The binder covers a largely helical surface of an NYN domain-containing protein from Campylobacter, where leucines and a methionine lie among acidic side chains and lysines. It is a 69-residue minibinder that meets this surface mainly with its β-strands. Every structure here is computed, and every statement about binding is inferred from those models rather than measured.

Target sequence: MKIALYFDCQNVSHVFLRDVISYCQNEHYEIIIKKAYKDFTKHCGWDEVLQASDIEFVHVFNCKSNCADLSLCLDALEDIMVSTQIDAIGIISSDCDFMPLTIKLKKLGKIVLGFGEQKTKQSAKDAYSNFILLHRQIDKICDLSDIVQAVKESSGSNSYVCNAKVVNFLQNKGNKVKPTDYGFTSWKNLYESNAQIFKIKSDFKSDLAVALV

Starting binder: RRRIRRLKDNRYLIEMPGNRYVVYLRHPRTNRAFVIVVRYRDDRFSILDIYEASDDPDEAWRLAEAVAR

Predicted structure:
């Protein structure tokens, strides 16, 4: 199936771009159109991400949070008039202002995927053919493989290693060294939250020690 | 008395009462057309309705004019 993607950059964070692309690839959509809508006179996190991608930039003027709606709507309708190959439309926005567009596209036989955050209203979710919830990076466990490697390399087989050595290993590799960088409040919190991977103990000097399970 | 403005190729704006506009979108190769009703308020556009118009350009334009009243 061929999909056209329309990103409401005024409404949705740039951190989700990879998640959307990965979802489409994992679901075997061929992405044939990617358009991003923002006021390019205002700097935001999208600026750097869009420079590194093959996404078409569509400038919108004088925007409050939903000024992209009209430009996005007109482009989507025009794109389906020009290309009979588009099977699906992806709308990346948490806003309900796209319901009239979604309803019309579905009546024209298109699959309409909505990508939005938890704050997306239920009425908007129900209008899409499918709704894909975008989780903020803080709500996902960051890749823990760097920490697993650090524990493994800093200790022998089944040995506990002090947490200071684990942090030193991460630093020497140029990796993140704070538990908040991995989405946790403390190293203890990180290890306890992932007890299927890590086991911990306090030594007699109150230092945190960690081993792989 | 309506003001008609060309936004770009294949896109025309027709003023309506009440801070509303009709956008007439036509593809010249396929003669497919849409009539989109929008409201502009508080520096925001809101999509109110979308009509698929006839493949006859004269009928499609008449729909756009009728909707714009």
């Amino acid at each position: 199936m061929k999909i056209a993607l329309y990103f409401d950059c005024q409404n949705v964070s740039h951190v989700f771009l990879r998640d959307v692309i990965s979802y489409c690839q994992n679901e075997h959509y061929e992405i044939i159109i990617k358009k991003a809508y923002k006021d390019f006179t205002k700097h935001c996190g999208w600026d750097e991400v869009l420079q590194a991608s093959d996404i078409e930039f569509v400038h919108v003027f004088n925007c409050k949070s939903n000024c992209a709606d009209l430009s996005l709507c007109l482009d989507a309708l025009e794109d389906i008039m020009v290309s009979t190959q588009i099977d699906a439309i992806g709308i990346i926005s948490s806003d309900c202002d796209f319901m009239p567009l979604t309803i019309k596209l579905k009546k024209l036989g298109k699959i309409v995927l909505g990508f939005g955050e938890q704050k997306t209203k239920q009425s908007a979710k129900d209008a899409y053919s499918n709704f894909i919830l975008l989780h903020r990076q803080i709500d996902k466990i960051c890749d823990l493989s760097d920490i697993v490697q650090a524990v493994k390399e800093s200790s022998g087989s089944n040995s506990y290693v002090c947490n200071a050595k684990v942090v030193n290993f991460l630093q020497n590799k140029g990796n993140k060294v704070k538990p908040t960088d991995y989405g946790f409040t403390s190293w203890k919190n990180l290890y306890e939250s992932n007890a299927q991977i890590f086991k911990i103990k306090s030594d007699f000097k109150s230092d945190l020690a960690v081993a792989l399970v | 008395r309506r003001r008609i403005r060309r936004l770009k190729d294949n896109r025309y704006l027709i003023e309506m009462p009440g801070n509303r506009y009709v956008v007439y979108l036509r593809h010249p190769r396929t003669n497919r057309a849409f009539v989109i009703v929008v409201r502009y308020r508080d520096d925001r556009f809101s999509i109110l309705d979308i009509y698929e118009a006839s493949d006859d350009p004269d009928e499609a334009w008449r729909l756009a004019e009728a909707v714009a009243r």

At the start, binder Leu25, Phe34, Ile36 and Ile50 surround target Leu77, while binder Arg11 rests on target Leu74 and forms salt bridges with target Asp75 and Glu78. Each candidate carries two binder mutations and is compared with the template, the best design up to that point.

Candidate 1 has tyrosine in place of both Leu25 and Ile47, and modeling suggests that it loses affinity. Leu25 packs against target Leu77, Glu78 and Met81, whereas Tyr25 retains only Glu78. Ile47 meets target Leu70, Cys73 and Pro100, whereas Tyr47 merely grazes Pro100. The binder shifts and its Phe34 leaves target Leu77, suggesting that one or both rings fit poorly where aliphatic side chains sat. The template is unchanged.

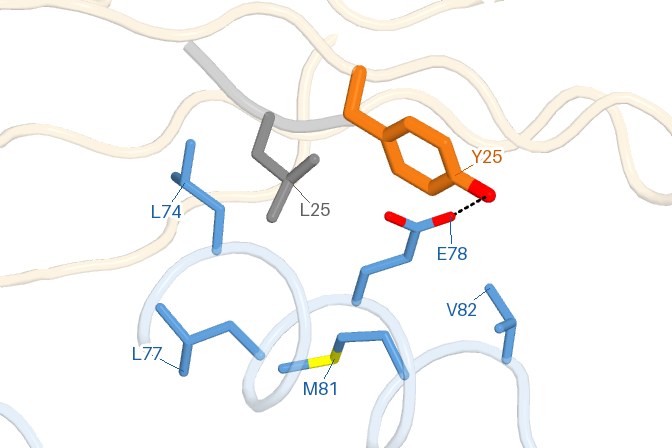
Tyrosine (orange) in place of Leu25 (gray), with target Leu74, Leu77, Glu78, Met81 and Val82 (blue). The close-ups each come from a single predicted structure, whose polar contacts are dashed; the text goes by what most predictions agree on, which may be fewer bonds.

In candidate 2, valine in place of Thr30 and glutamate in place of Leu63 are together predicted to enhance affinity. Loop residue Thr30 has no stable partner, but Val30 packs against target Met81, and binder His27 gains target Glu78. Exchanging a hydroxyl for a methyl plausibly suits the nonpolar methionine. Binder position 63, on the helix, stays off the interface, though its contribution cannot be separated. This candidate becomes the template.

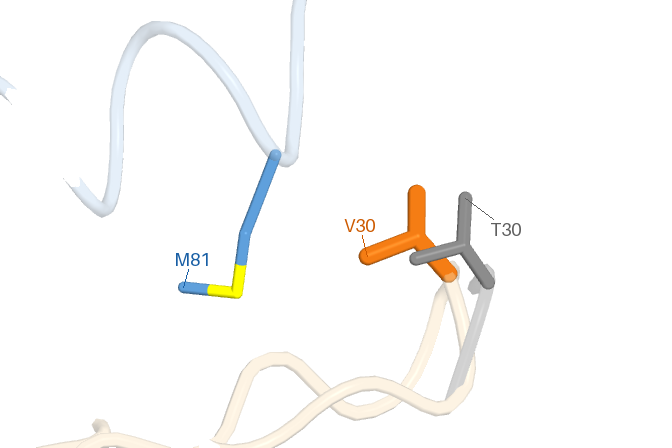
Valine in place of Thr30, with target Met81.

Candidate 3, with leucine in place of Phe34 and phenylalanine in place of Glu52, looks like a large step backward in the models. Phe34 spans target Leu77, Met81 and Leu108, and the smaller leucine no longer reaches Leu108. Phe52 gives up the glutamate's light contact with target Lys104 and Leu108. Thinner coverage of this patch may explain the decline, and neither mutation is kept.

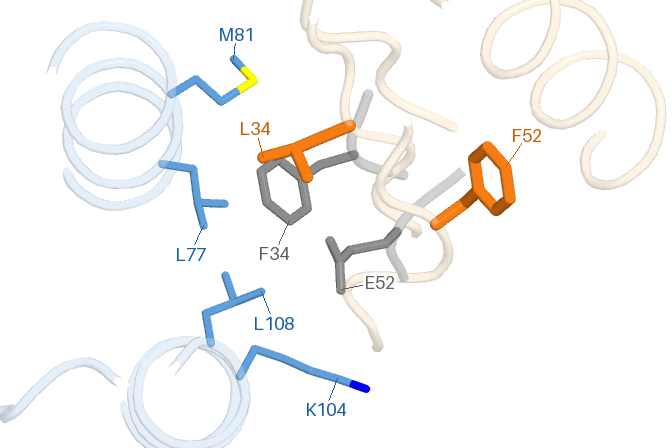
Leucine in place of Phe34 and phenylalanine in place of Glu52, with target Leu77, Met81, Lys104 and Leu108.

With lysine in place of Asn10 and isoleucine in place of Val38, candidate 4 is computed to lose much affinity. Asn10 hydrogen-bonds to target Glu78, which the lysine only brushes despite its complementary charge, and binder His27 also loses Glu78. Ile38 packs more fully than valine against target Leu70, but apparently does not compensate. The template stands.

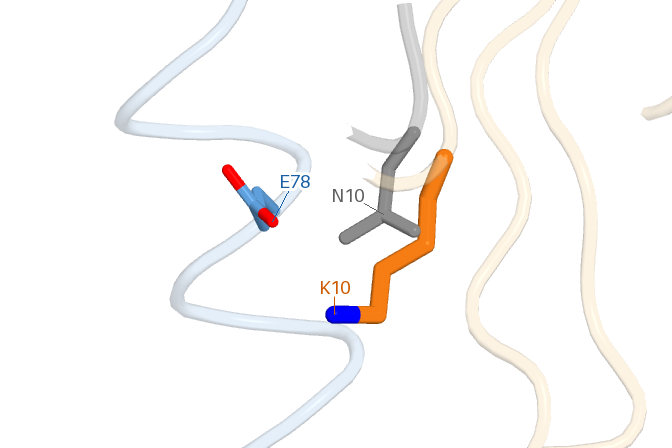
Lysine in place of Asn10, with target Glu78.

Lysine in place of Arg11 and phenylalanine in place of Ile50 make candidate 5 a strongly affinity-reducing variant in the prediction. Lys11 preserves both salt bridges and the packing on target Leu74, and Phe50 meets the same target Leu77, Leu101 and Lys104 as isoleucine. Only the contact of binder Leu25 with target Leu77 disappears, so the contacts hardly explain a decline this large. Both mutations are dropped.

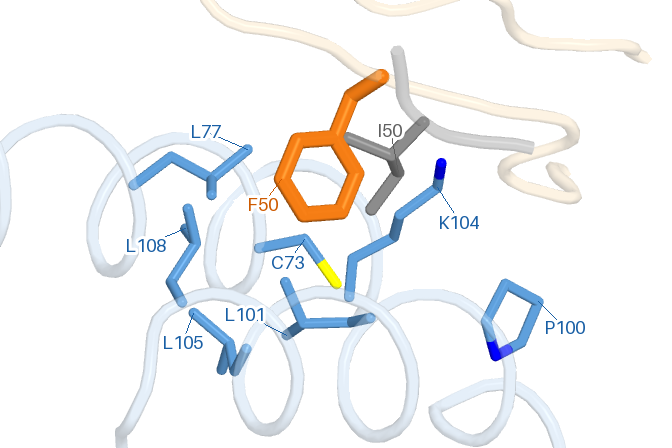
Phenylalanine in place of Ile50, with nearby target residues including Leu77, Leu101 and Lys104.

Candidate 6, with leucine in place of Arg11 and tryptophan in place of Phe34, appears far weaker in the models. Trp34 retains the phenylalanine's partners, adds target Lys104 and hydrogen-bonds to the backbone of target Leu77. Leu11 still covers target Leu74 but cannot form salt bridges with Asp75 and Glu78. Leaving those acids without their partner may outweigh the added contacts, although the ring's own effect is unresolved. The template is retained.

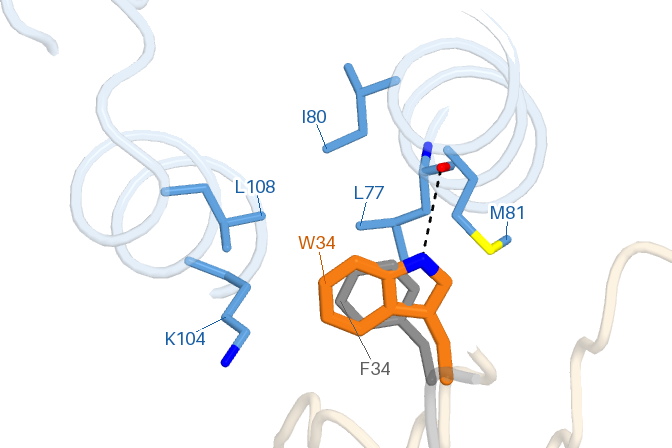
Tryptophan in place of Phe34, with target Leu77, Ile80, Met81, Lys104 and Leu108.

Modeling indicates a large loss of affinity for candidate 7, which has methionine in place of Arg11 and proline in place of Leu48. Met11 keeps target Leu74 and forfeits both salt bridges, although binder Lys8 now pairs with the same acids. Pro48, like the leucine, touches the target only lightly, and neighboring binder Ile47 loses target Cys73. Proline lacks a backbone amide hydrogen and may disturb the strand, so either mutation could be responsible. Neither is adopted.

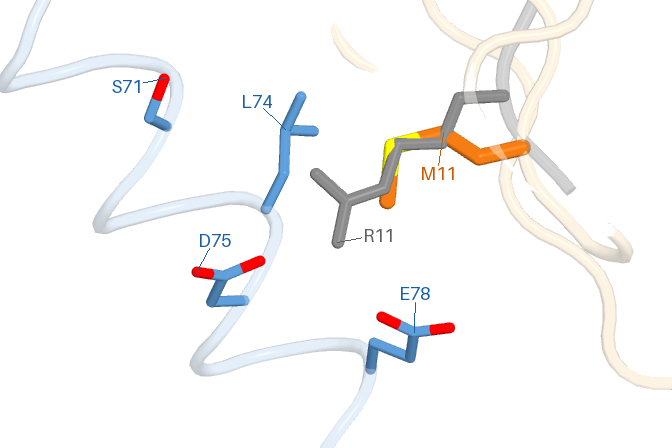
Methionine in place of Arg11, with target Ser71, Leu74, Asp75 and Glu78.

For candidate 8, glycine in place of Asp43 and tryptophan in place of Phe45 are predicted to be affinity-neutral. Gly43 exchanges packing on target Lys64 for a faint contact with Asn62, and binder Arg44 leaves target Asn66. Trp45 lies against target Leu70 as phenylalanine does, its larger ring finding no new partner. This edge of the interface seems tolerant, and the template stays.

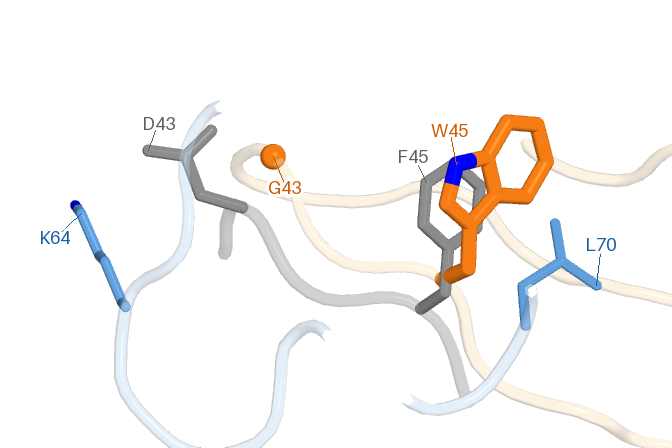
Tryptophan in place of Phe45 and glycine in place of Asp43, with target Lys64 and Leu70.

Candidate 9, with aspartate in place of Asn10 and leucine in place of Ile50, looks like a major setback in the calculations. The hydrogen bond to target Glu78 gives way to two neighboring negative charges, which probably repel. Leu50 keeps target Leu77 and Lys104 and gains a backbone hydrogen bond with the latter, but loses Leu101, while binder Ile36 loses target Leu74. The pair is discarded.

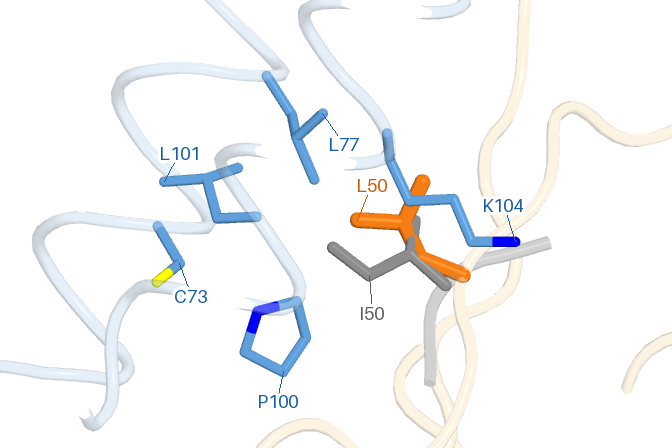
Leucine in place of Ile50, with target Cys73, Leu77, Pro100, Leu101 and Lys104.

With leucine in place of Phe34 and methionine in place of Ile47, the modeled affinity of candidate 10 falls sharply. Met47 preserves the contacts with target Cys73 and Pro100, but Leu34 again falls short of target Leu108. Binder Arg32, Arg44 and Ile50 also lose target Met81, Asn66 and Leu101, respectively. The recurrence with a different second mutation points toward Leu34 without isolating it. The template is unchanged.

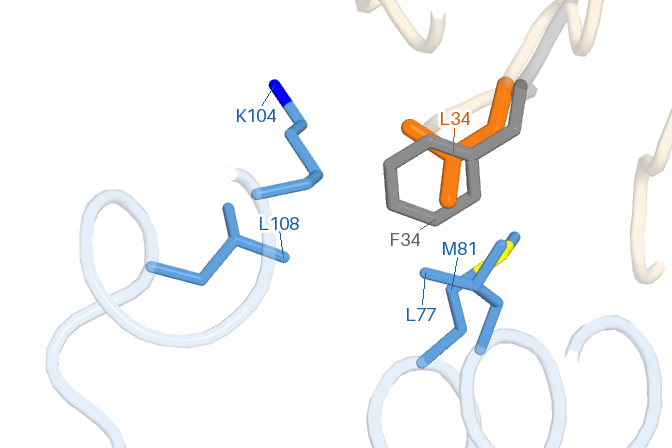
Leucine in place of Phe34, with target Leu77, Met81, Lys104 and Leu108.

In candidate 11, leucine in place of Arg29 and valine in place of Phe34 are predicted to reduce affinity greatly. Leu29 loses a slight contact with target Val82, which binder Val30 takes up. Val34 reaches only target Met81, abandoning Leu77 and Leu108, consistent with a need for a long reach at this position. Neither mutation is carried forward.

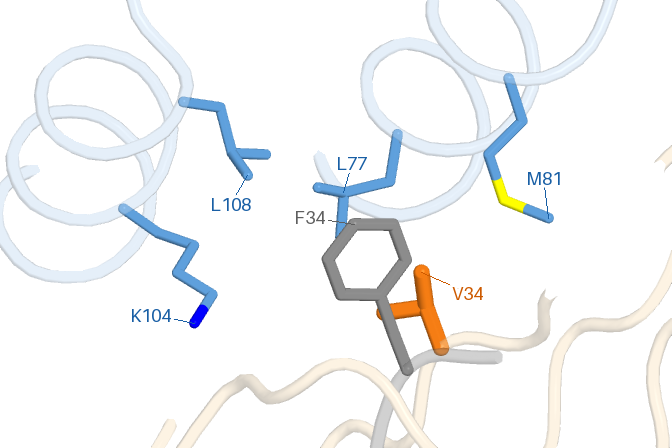
Valine in place of Phe34, with target Leu77, Met81, Lys104 and Leu108.

Candidate 12, with isoleucine in place of His27 and leucine in place of Val38, looks like an improvement in the models. His27 lies against target Glu78 and Val82, whereas Ile27 meets Glu78 and Met81. Leu38 packs against target Leu70, which valine only skims. Binder Leu25 moves from target Glu78 and Met81 onto Leu74, and binder Asn10 loses its hydrogen bond, so that bond is evidently dispensable. Better nonpolar matching may account for the gain, and this candidate becomes the template.

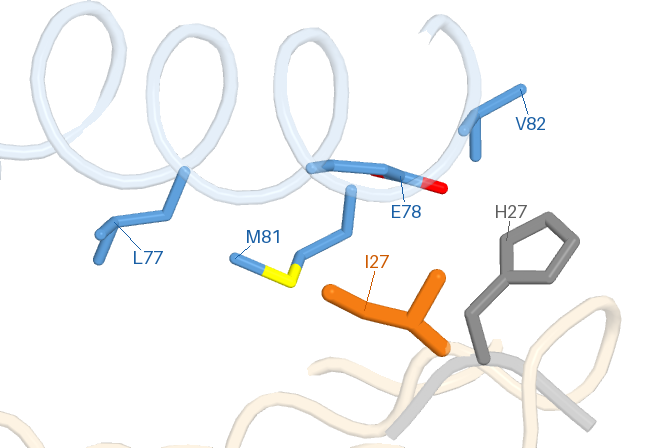
Isoleucine in place of His27, with target Leu77, Glu78, Met81 and Val82.

Modeling suggests that candidate 13, with histidine in place of Leu13 and tyrosine in place of Ile36, loses affinity. Position 13 has no stable target contact in either form. Tyr36 keeps target Leu74 and Leu77 and adds Cys73, including a hydrogen bond to its backbone. However, binder Leu25, Val30 and Phe34 lose target Leu77, Met81 and Leu108, respectively, as though the bulky ring displaces its neighbors. The template stands.

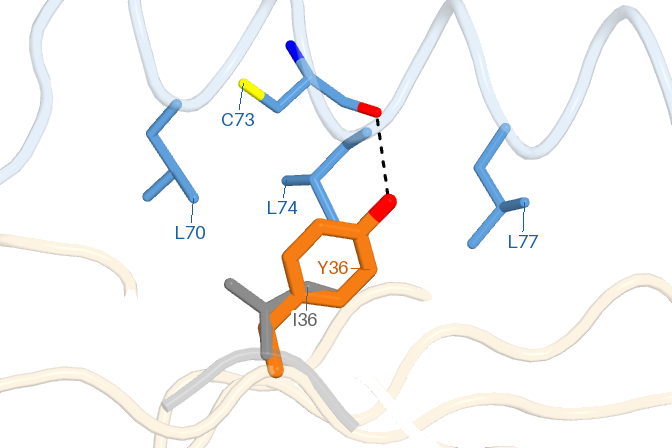
Tyrosine in place of Ile36, with target Leu70, Cys73, Leu74 and Leu77.

Glycine in place of Met16 and leucine in place of Tyr24 make candidate 14 an affinity-enhancing variant in the prediction. Neither strand position has a steady contact with the target before or after, so the contacts do not explain the gain. An effect on the binder's own sheet is possible but unproven. This candidate becomes the template.

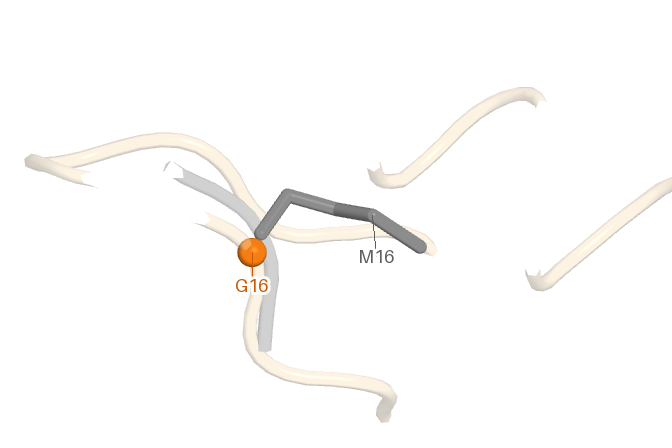
Glycine in place of Met16, with no target residue close enough to be drawn.

Candidate 15, with valine in place of Ile36 and glycine in place of Asp43, looks essentially even with the template in the models. The shorter Val36 only brushes target Leu70, Leu74 and Leu77, where isoleucine packs against the latter two. Gly43 loses marginal contacts with target Cys63 and Lys64. Slightly less bulk seems tolerable at position 36, but the template is retained.

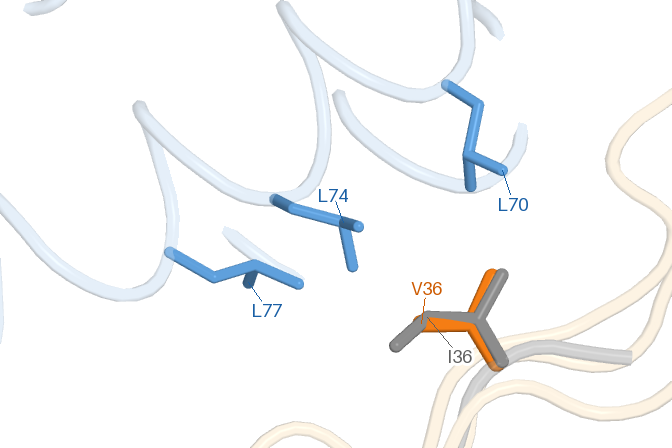
Valine in place of Ile36, with target Leu70, Leu74 and Leu77.

With proline in place of Ile27 and methionine in place of Arg44, candidate 16 is computed to lose affinity. Pro27 keeps target Glu78 and Met81 and adds Val82, while Met44 loses a light contact with target Asn66. Binder Val23 and Arg29 lose target Leu70 and Val82, respectively. Proline may strain the strand, though removal of the arginine's charge could also matter. The template stays.

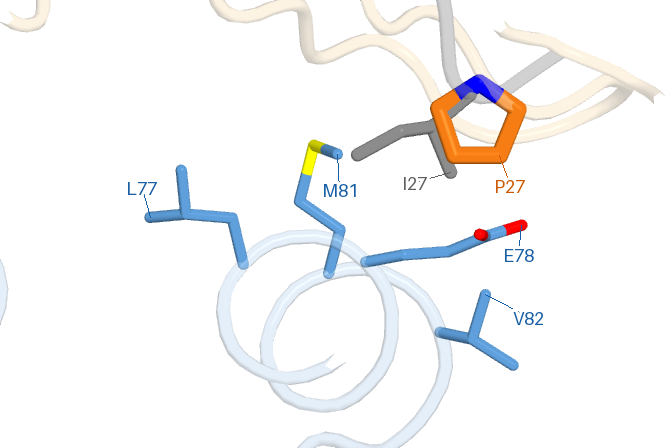
Proline in place of Ile27, with target Leu77, Glu78, Met81 and Val82.

The best design overall is candidate 14, which carries Gly16, Leu24, Ile27, Val30, Leu38 and Glu63. Its interface is modeled with confidence, and it is predicted to bind far better than the starting binder.

Final binder: RRRIRRLKDNRYLIEGPGNRYVVLLRIPRVNRAFVIVLRYRDDRFSILDIYEASDDPDEAWREAEAVAR

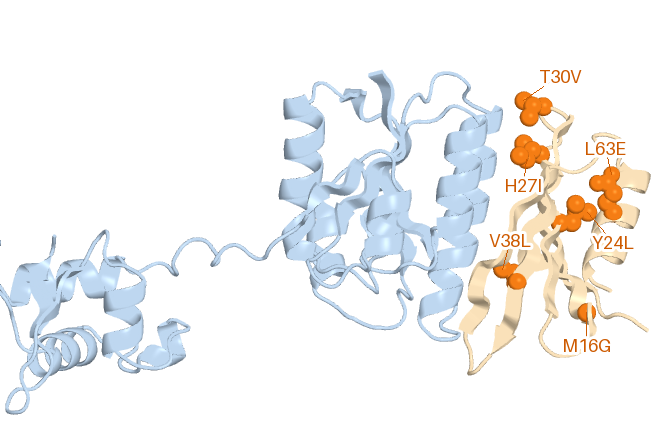
The final complex, with the target in pale blue, the binder in pale orange and side chains that differ from the start as orange spheres.

The predictions favor continuous nonpolar coverage of target Leu70, Leu74, Leu77 and Met81, mostly by aliphatic side chains. Binder Val23, Leu25, Ile36 and Leu38 cover the leucines, Ile27 and Val30 meet the methionine, and Ile47 and Ile50 extend the interface to target Pro100 and Leu101. Phenylalanine is preferred at binder position 34, where it reaches from target Leu77 and Met81 to Leu108. Arginine is preferred at position 11, pairing with target Asp75 and Glu78, while positions 43 and 45 appear more permissive.

Because mutations come in pairs, the cautions are inferences. The models disfavor candidates that shrink Phe34, replace Arg11, place an acid beside target Glu78, put proline in a contacting strand, or introduce aromatic rings at binder positions 25, 36, 47 or 50. An added hydrogen bond does not by itself predict tighter binding, and the favored designs instead improve nonpolar packing while keeping the salt bridges of Arg11.